# Recognition of a CoA-binding domain by a minibinder

The target was a CoA-binding domain-containing protein from Agaricomycetes, or possibly a single domain of it, and the binder was an 85-residue miniprotein.

Target sequence: MAAAAEIKKAFLSAPKYAVVGASKDQSKFGTKVLKWYLARDKDATPIHPKEDELEGITALRALTDLPDPTKTSVSIITPAKVTLGVLEQAKALSIPALWLQPGAEDEAVVKYIKENLADRVIYGGPCILVEGDSIIRSLS

Starting binder sequence: DEELEEAFQLPMMLEFWKEILGDYDGEYVNMSEEESLEERKKLAKYLLKRLDEIYEEFKKKGLLTEENKELFEEIRKKAEEVINQ

Backbone model:
Amino acid sequence: MAAAAEIKKAFLSAPKYAVVGASKDQSKFGTKVLKWYLARDKDATPIHPKEDELEGITALRALTDLPDPTKTSVSIITPAKVTLGVLEQAKALSIPALWLQPGAEDEAVVKYIKENLADRVIYGGPCILVEGDSIIRSLS
Amino acid sequence: DEELEEAFQLPMMLEFWKEILGDYDGEYVNMSEEESLEERKKLAKYLLKRLDEIYEEFKKKGLLTEENKELFEEIRKKAEEVINQ
Repeated sequence: MAAAAEIKKAFLSAPKYAVVGASKDQSKFGTKVLKWYLARDKDATPIHPKEDELEGITALRALTDLPDPTKTSVSIITPAKVTLGVLEQAKALSIPALWLQPGAEDEAVVKYIKENLADRVIYGGPCILVEGDSIIRSLS
Repeated sequence: DEELEEAFQLPMMLEFWKEILGDYDGEYVNMSEEESLEERKKLAKYLLKRLDEIYEEFKKKGLLTEENKELFEEIRKKAEEVINQ
């Protein structure tokens, strides 16, 4: 309980953000999360395997292309199979905090988190679009 | 307050679940439609388990309403449709 609240505060205290799951499709939640960061003047970079640009921002191909991975919090809005691969990269890069949006995990992803990333990952239901603003206010 | 935050999260959580239970987009994965369906079935089974856990927590905490019971049922049906394809 207290640890979960602290993880969320740590996540939103980062100087940089990356979003895995945005696309050109304006109806998709991954795109809505990227836009949520941009509306709040956060330094957010989309990670996409094919698109060169999303929402006017140059996209990177993978977390391994991040310039400052240890200062970057990562939002994940992808199918669980993709999520697992992203989490493996995040561990290797010492990404300090990750936020899985609802639906981004399955049993294998949860197992990986518990064994490798337990104190750095928000998962299991919390949504940044719902909680994010109140957390930001609490950091003042 | 934690219970109120859980109640506020439910509709959005379920909207995210509805989206992810749809067809996988080849944009992030290179899968055939058959492979995508198999992964969606695995996800749907996981989500049914999570849905039941959350429903029981809401019941115990007195957070169930007629409105959110309908949301729980809508998502359960969607997940079951995926599993039965």

The site consisted largely of loops. The binder's first helix lay against target Phe29, Pro102 and Val130, the following loop ran past target His48 and Pro79, and the second helix met the target's acidic stretch from Glu105 to Glu107.

All structures and binding effects described here were computed, not measured. Each candidate carried one substitution in the working design, the best binder up to that point.

## 1. Glutamine 9 to histidine

The model suggested that changing glutamine 9 to histidine lowered affinity. At this first-helix position, histidine kept the packing and the hydrogen bond to target Glu131 but lost the bond to the target's Cys127 backbone. Its ring perhaps could not match the flexible amide's reach. Gln9 stayed.

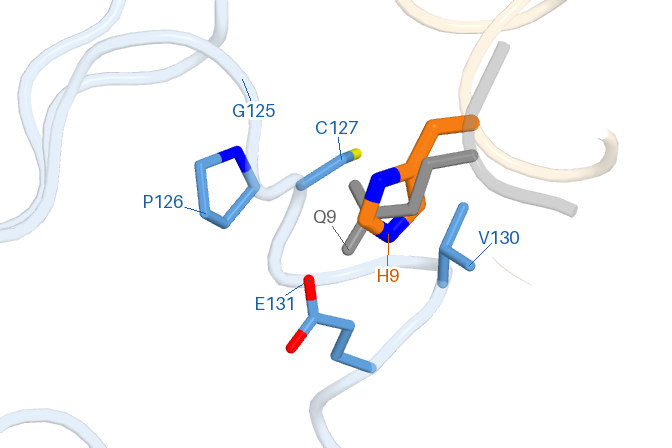
Glutamine 9 (gray) to histidine (orange), with target residues including Cys127 and Glu131 in blue. Only one of the repeated predictions is pictured each time, with dashes for its possible hydrogen bonds; a bond that most other predictions lack is treated as absent in the text.

## 2. Leucine 47 to glutamine

Changing leucine 47 to glutamine made predicted binding stronger. Neither side chain touched the target consistently from this second-helix position. Binder Tyr24 and Tyr28 gained hydrogen bonds to the target backbone, but no direct contact explained the benefit. This candidate became the working design.

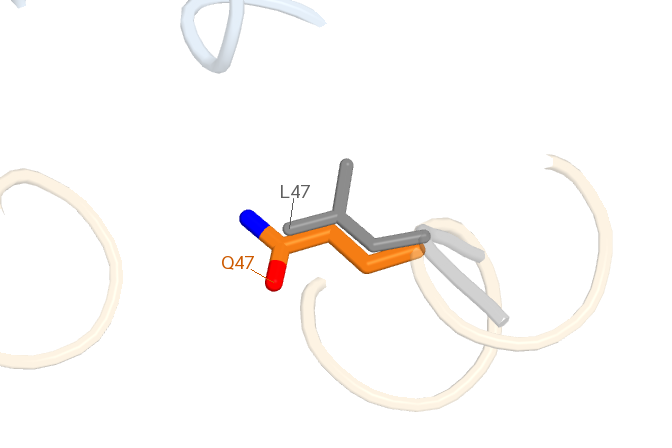
Leucine 47 to glutamine, with no target residue near enough to draw.

## 3. Glutamate 19 to methionine

Glutamate 19 was mutated to methionine; predicted binding was greatly diminished. From the first helix, glutamate had rested against target Lys28 and Phe29 and hydrogen-bonded to the latter's backbone. Methionine only grazed target Lys32, suggesting that the carboxylate had served as an anchor. Glu19 was kept.

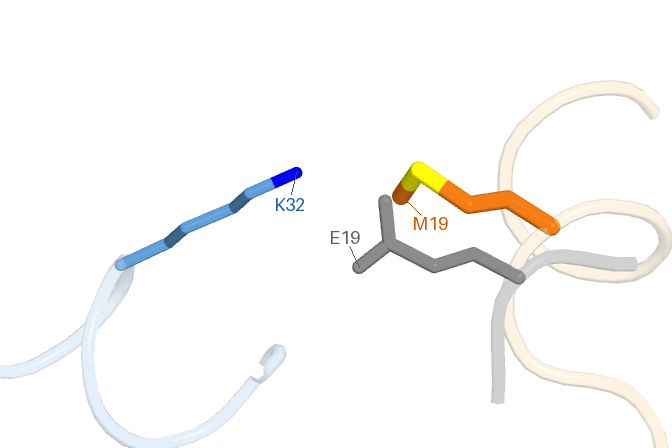
Glutamate 19 to methionine near target Lys32, with the old binder overlaid on the new pose.

## 4. Glutamine in place of phenylalanine 16

In the model, changing phenylalanine 16 to glutamine left affinity higher than before. This first-helix residue gave up packing with target Ile77, Cys127 and Leu129, stayed against target Phe29 and Pro102, and gained a hydrogen bond to target Gln101. Pairing with that amide may have outweighed the lost hydrophobic contact. Gln16 was carried forward.

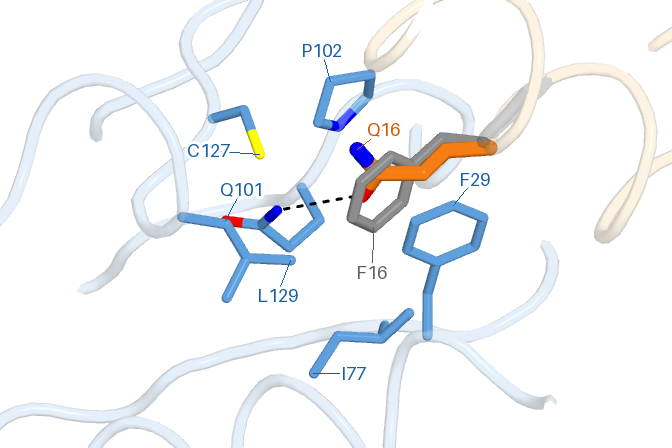
Phenylalanine 16 to glutamine, among target Phe29, Gln101 and Pro102.

## 5. Tyrosine 28 to aspartate

Changing tyrosine 28 to aspartate made predicted binding weaker. The loop tyrosine had nestled among target His48, Pro49, Thr78 and Val82, hydrogen-bonding to the target backbone at Gly21, Ala22 and Ile47. Aspartate bonded to target His48 but was probably too short to fill this pocket, and it brought negative charge near target Glu51. Tyr28 remained.

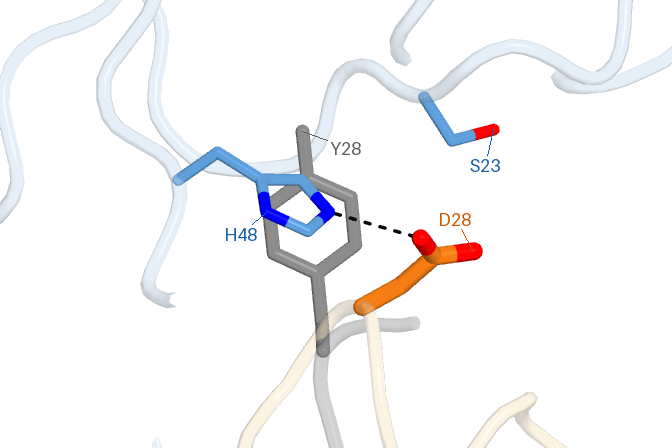
Tyrosine 28 to aspartate near target Ser23 and His48, with the old binder overlaid on the new pose.

## 6. Glutamine 16 to tyrosine

Glutamine 16 was mutated to tyrosine; computed binding was diminished. Tyrosine restored packing with target Ile77 and Cys127 and still hydrogen-bonded to target Gln101. Since both aromatic residues fared worse than glutamine, ring bulk seemed unwelcome here even with that bond present. Gln16 stayed.

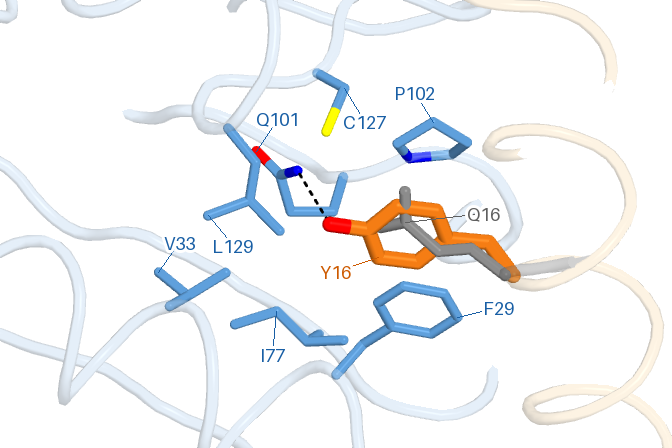
Glutamine 16 to tyrosine, among target Phe29, Ile77, Gln101 and Cys127.

## 7. Methionine 31 to serine

The model indicated that changing methionine 31 to serine left affinity far lower. The loop methionine had lain against target Lys81, whose long side chain offers nonpolar surface that serine scarcely reached. The loss of the salt bridge between binder Lys49 and target Glu107 may also have contributed. Met31 was retained.

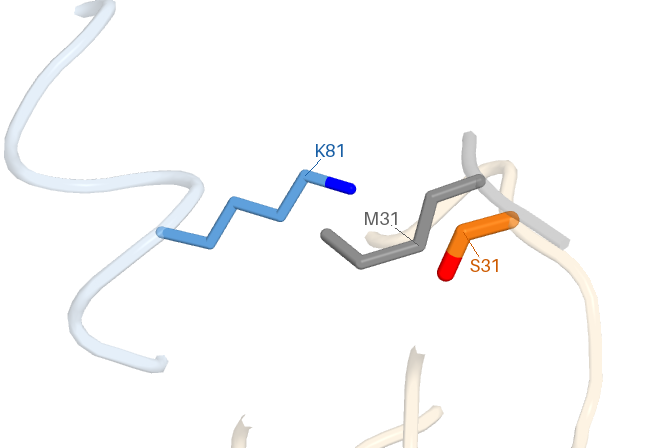
Methionine 31 to serine, beside target Lys81.

## 8. Glutamine 16 to glutamate

Changing glutamine 16 to glutamate made predicted binding much weaker. The hydrogen bond to target Gln101 and the contact with target Pro102 disappeared, and the binder shifted. Because the two side chains are nearly alike in shape, the likely cause was charge in largely nonpolar surroundings. The candidate was set aside.

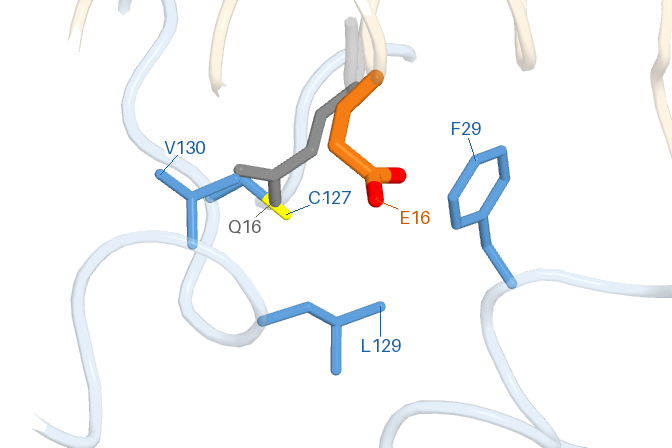
Glutamine 16 to glutamate near target Phe29 and Cys127, with the old binder overlaid on the new pose.

## 9. Glutamate 15 to glutamine

Glutamate 15 was mutated to glutamine; predicted binding was essentially preserved. Either residue leaned on target Phe29 from the first helix, so this contact apparently needed no charge. The working design kept Glu15.

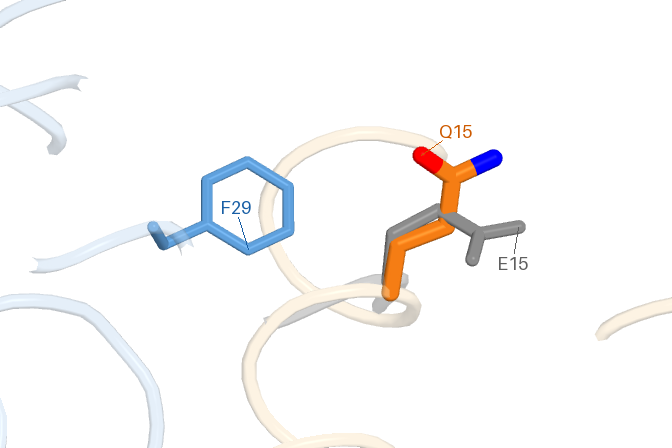
Glutamate 15 to glutamine, beside target Phe29.

## 10. Tyrosine 28 to glutamine

The model suggested that changing tyrosine 28 to glutamine lowered affinity sharply. Glutamine touched only target Pro49 and made none of tyrosine's bonds to the target backbone. A flexible polar chain seemingly could not replace a rigid ring that both packed and positioned a hydrogen-bonding group. Tyr28 stayed.

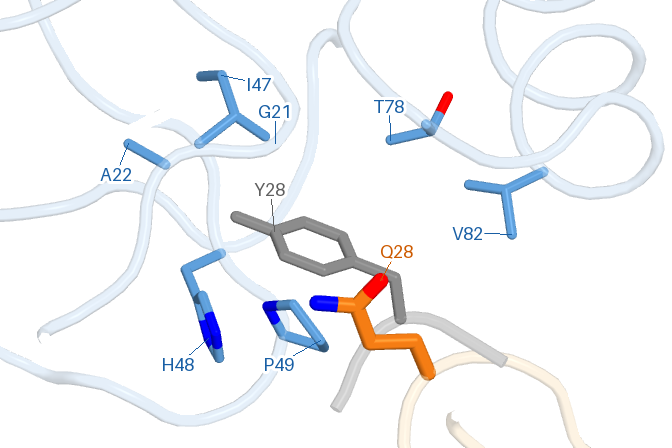
Tyrosine 28 to glutamine, with target Gly21, Ala22, His48 and Pro49.

## 11. Tyrosine 24 to valine

Changing tyrosine 24 to valine made computed binding weaker. The loop tyrosine had rested on target Pro79, whereas valine found no lasting contact. That loss, or the effect of a branched side chain on the loop's shape, may have been responsible. Tyr24 was kept.

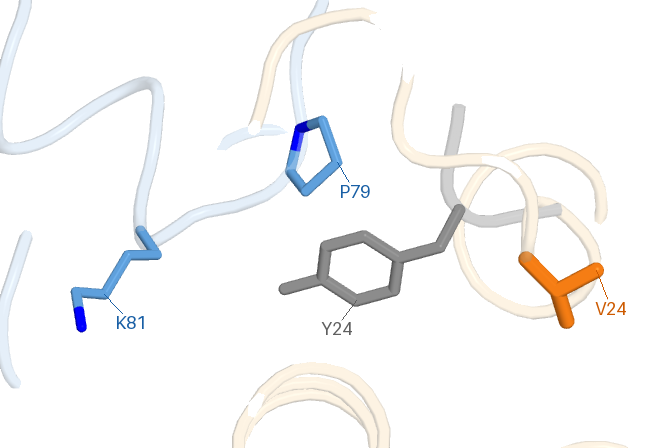
Tyrosine 24 to valine, near target Pro79 and Lys81.

## 12. Tyrosine 46 to proline

Tyrosine 46 was mutated to proline; predicted binding was severely diminished. Tyrosine had covered the target's acidic stretch and Val110 and hydrogen-bonded to target Glu105. Proline lost all of this and, lacking a backbone amide hydrogen, may also have disturbed the second helix. Tyr46 remained.

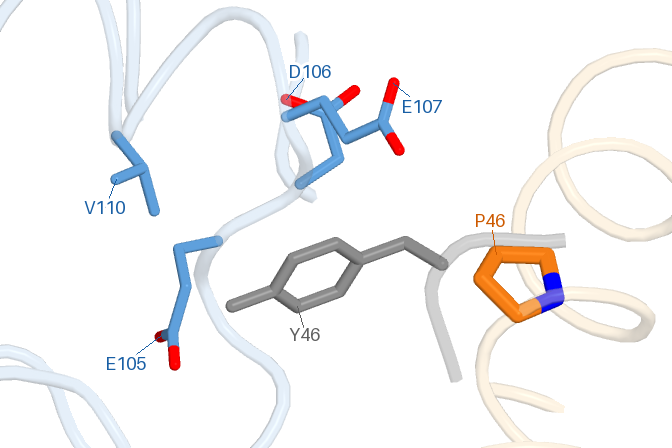
Tyrosine 46 to proline, with target Glu105, Asp106, Glu107 and Val110.

## 13. Isoleucine 20 to lysine

According to the model, changing isoleucine 20 to lysine raised affinity. From the first helix, lysine met target Thr78, Pro79 and Gly103 as isoleucine had, presumably through its hydrocarbon stem. Binder Val29 gained contact with target Val82 while other contacts lapsed, leaving no clear explanation. Lys20 joined Gln16 and Gln47 in the working design.

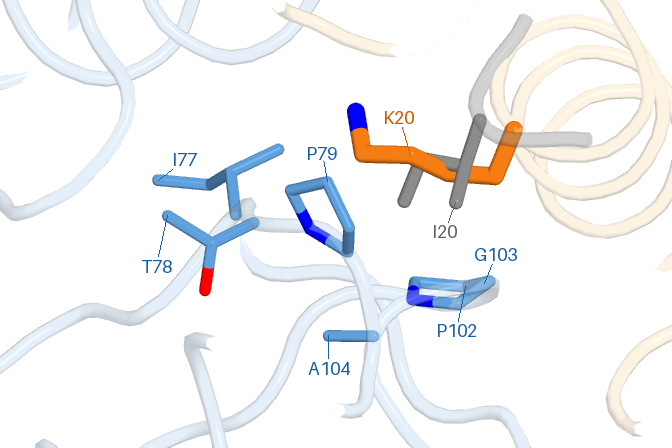
Isoleucine 20 to lysine, among target Thr78, Pro79 and Gly103.

## 14. Leucine 43 to glutamate

Changing leucine 43 to glutamate made predicted binding weaker. This second-helix leucine had only brushed target Gly103, Glu105 and Asp106. Glutamate reached target Pro79 and bonded to the target's Ala80 backbone, but the cost of placing a carboxylate near the acidic stretch may have exceeded these gains. Leu43 stayed.

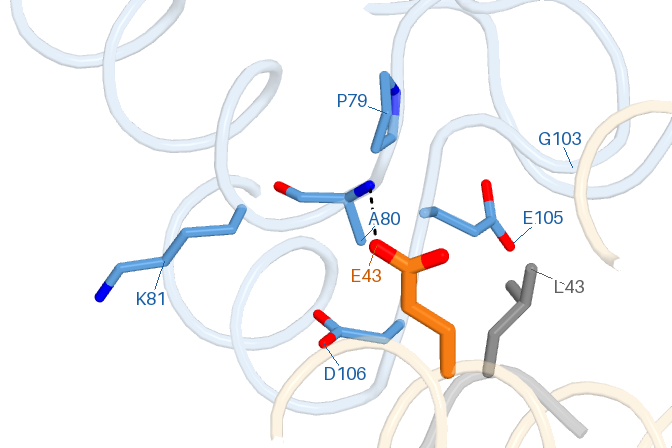
Leucine 43 to glutamate, with target Pro79, Ala80, Glu105 and Asp106.

## 15. Glutamine 16 to aspartate

Glutamine 16 was mutated to aspartate; modelled binding was greatly diminished. Aspartate kept the packing and the hydrogen bond to target Gln101, so its own contacts did not explain the drop. The cost of withdrawing a charge from water was again a plausible cause. Gln16 was retained.

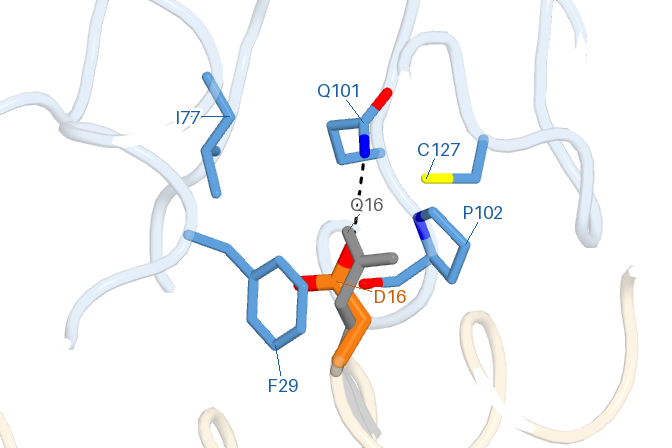
Glutamine 16 to aspartate, among target Phe29, Gln101 and Pro102.

## 16. Glutamate 19 to lysine

The model suggested that changing glutamate 19 to lysine left affinity far lower. The residue lost its hold on target Lys28 and Phe29, and the binder moved. Lysine's amino group cannot accept a backbone hydrogen bond when charged, and target Lys28 may have repelled it. Glu19 remained.

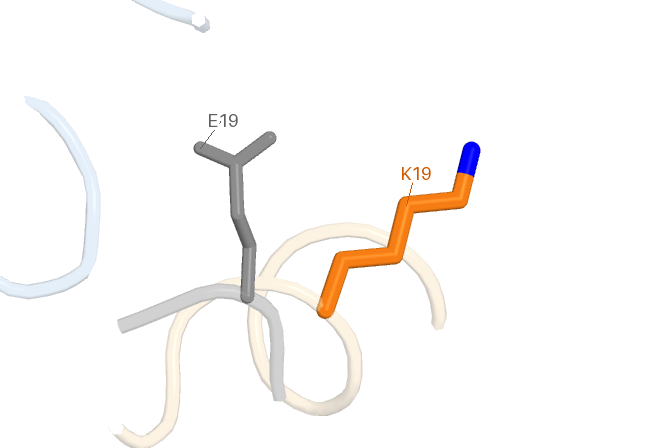
Glutamate 19 to lysine, with the old binder overlaid on the new pose and no target residue near enough to draw.

## 17. Aspartate 23 to lysine

Changing aspartate 23 to lysine made little difference to predicted binding. In this working design neither loop residue engaged the target steadily, which probably explained why charge reversal was tolerated. Asp23 was kept.

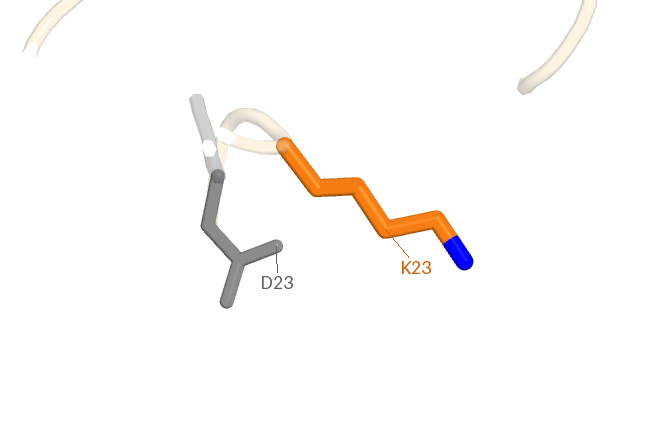
Aspartate 23 to lysine, with no target residue close enough to show.

## 18. Tyrosine 24 to aspartate

Tyrosine 24 was mutated to aspartate; predicted binding was roughly preserved. Aspartate hardly reached target Pro79, but binder Asp25 came into contact with it, perhaps compensating in a way not seen with valine. The ring thus appeared dispensable, although the substitution was not adopted.

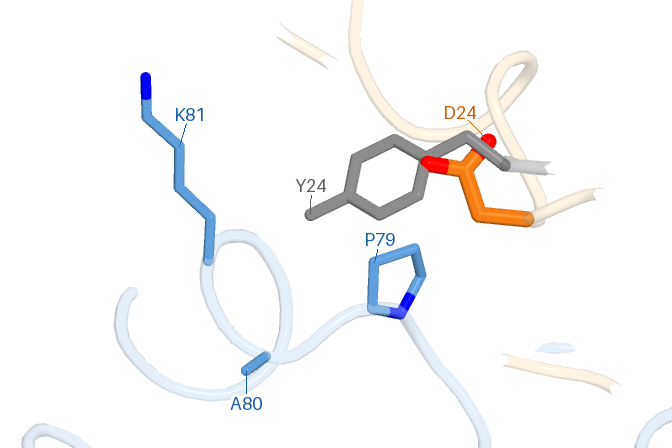
Tyrosine 24 to aspartate, near target Pro79, Ala80 and Lys81.

## 19. Glutamine 16 to glutamate, alongside lysine 20

The model indicated that changing glutamine 16 to glutamate, now with binder Lys20 present, lowered affinity. The penalty was less severe than before, and this time the bond to target Gln101 and the packing with target Phe29 and Pro102 survived. A decline despite those contacts again pointed to charge. Gln16 stayed.

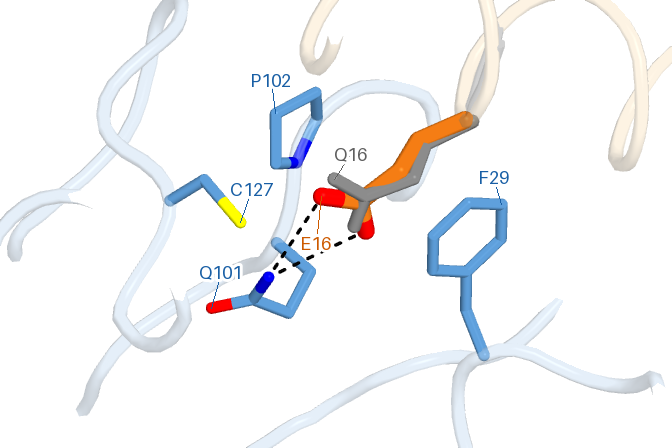
Glutamine 16 to glutamate, among target Phe29, Gln101, Pro102 and Cys127.

## The final design

The best design was candidate 13, which combined leucine 47 to glutamine, phenylalanine 16 to glutamine and isoleucine 20 to lysine. It was predicted to bind far better than the starting design, and its interface was modelled with confidence.

Final binder sequence: DEELEEAFQLPMMLEQWKEKLGDYDGEYVNMSEEESLEERKKLAKYQLKRLDEIYEEFKKKGLLTEENKELFEEIRKKAEEVINQ

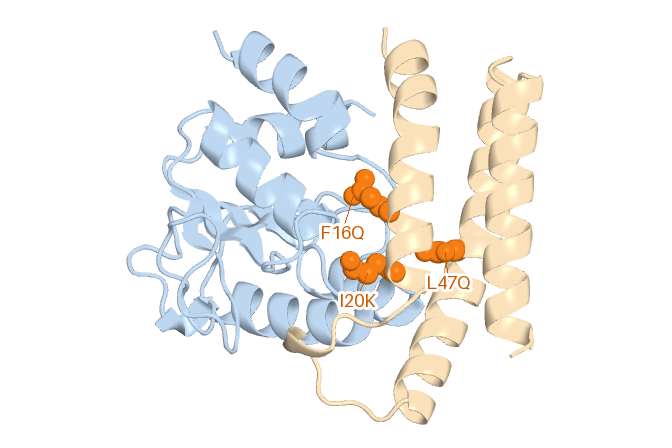
The final complex, with the target pale blue, the binder pale orange and the substituted side chains as orange spheres.

## What the target asked of a binder

In the binder's first helix, the predictions favored glutamine at 9, glutamate at 19 to engage the target's Phe29 backbone, and a neutral amide at 16 to pair with target Gln101. In the loop they favored tyrosine at 28, which combined packing with bonds to the target backbone, and a long nonpolar chain at 31 against target Lys81. Tyrosine at 46 held the second helix against the acidic stretch, although it was compared only with proline. Lysine at 20 and glutamine at 47 helped for less evident reasons, while positions 15 and 23 tolerated changes of charge.

The predictions disfavored acidic or aromatic residues at binder position 16, loss of the carboxylate at 19, valine at 24, smaller polar residues at 28 or 31, glutamate at 43 and proline at 46. Added contacts alone did not ensure a predicted gain; the size and charge of each side chain also appeared to need a suitable setting.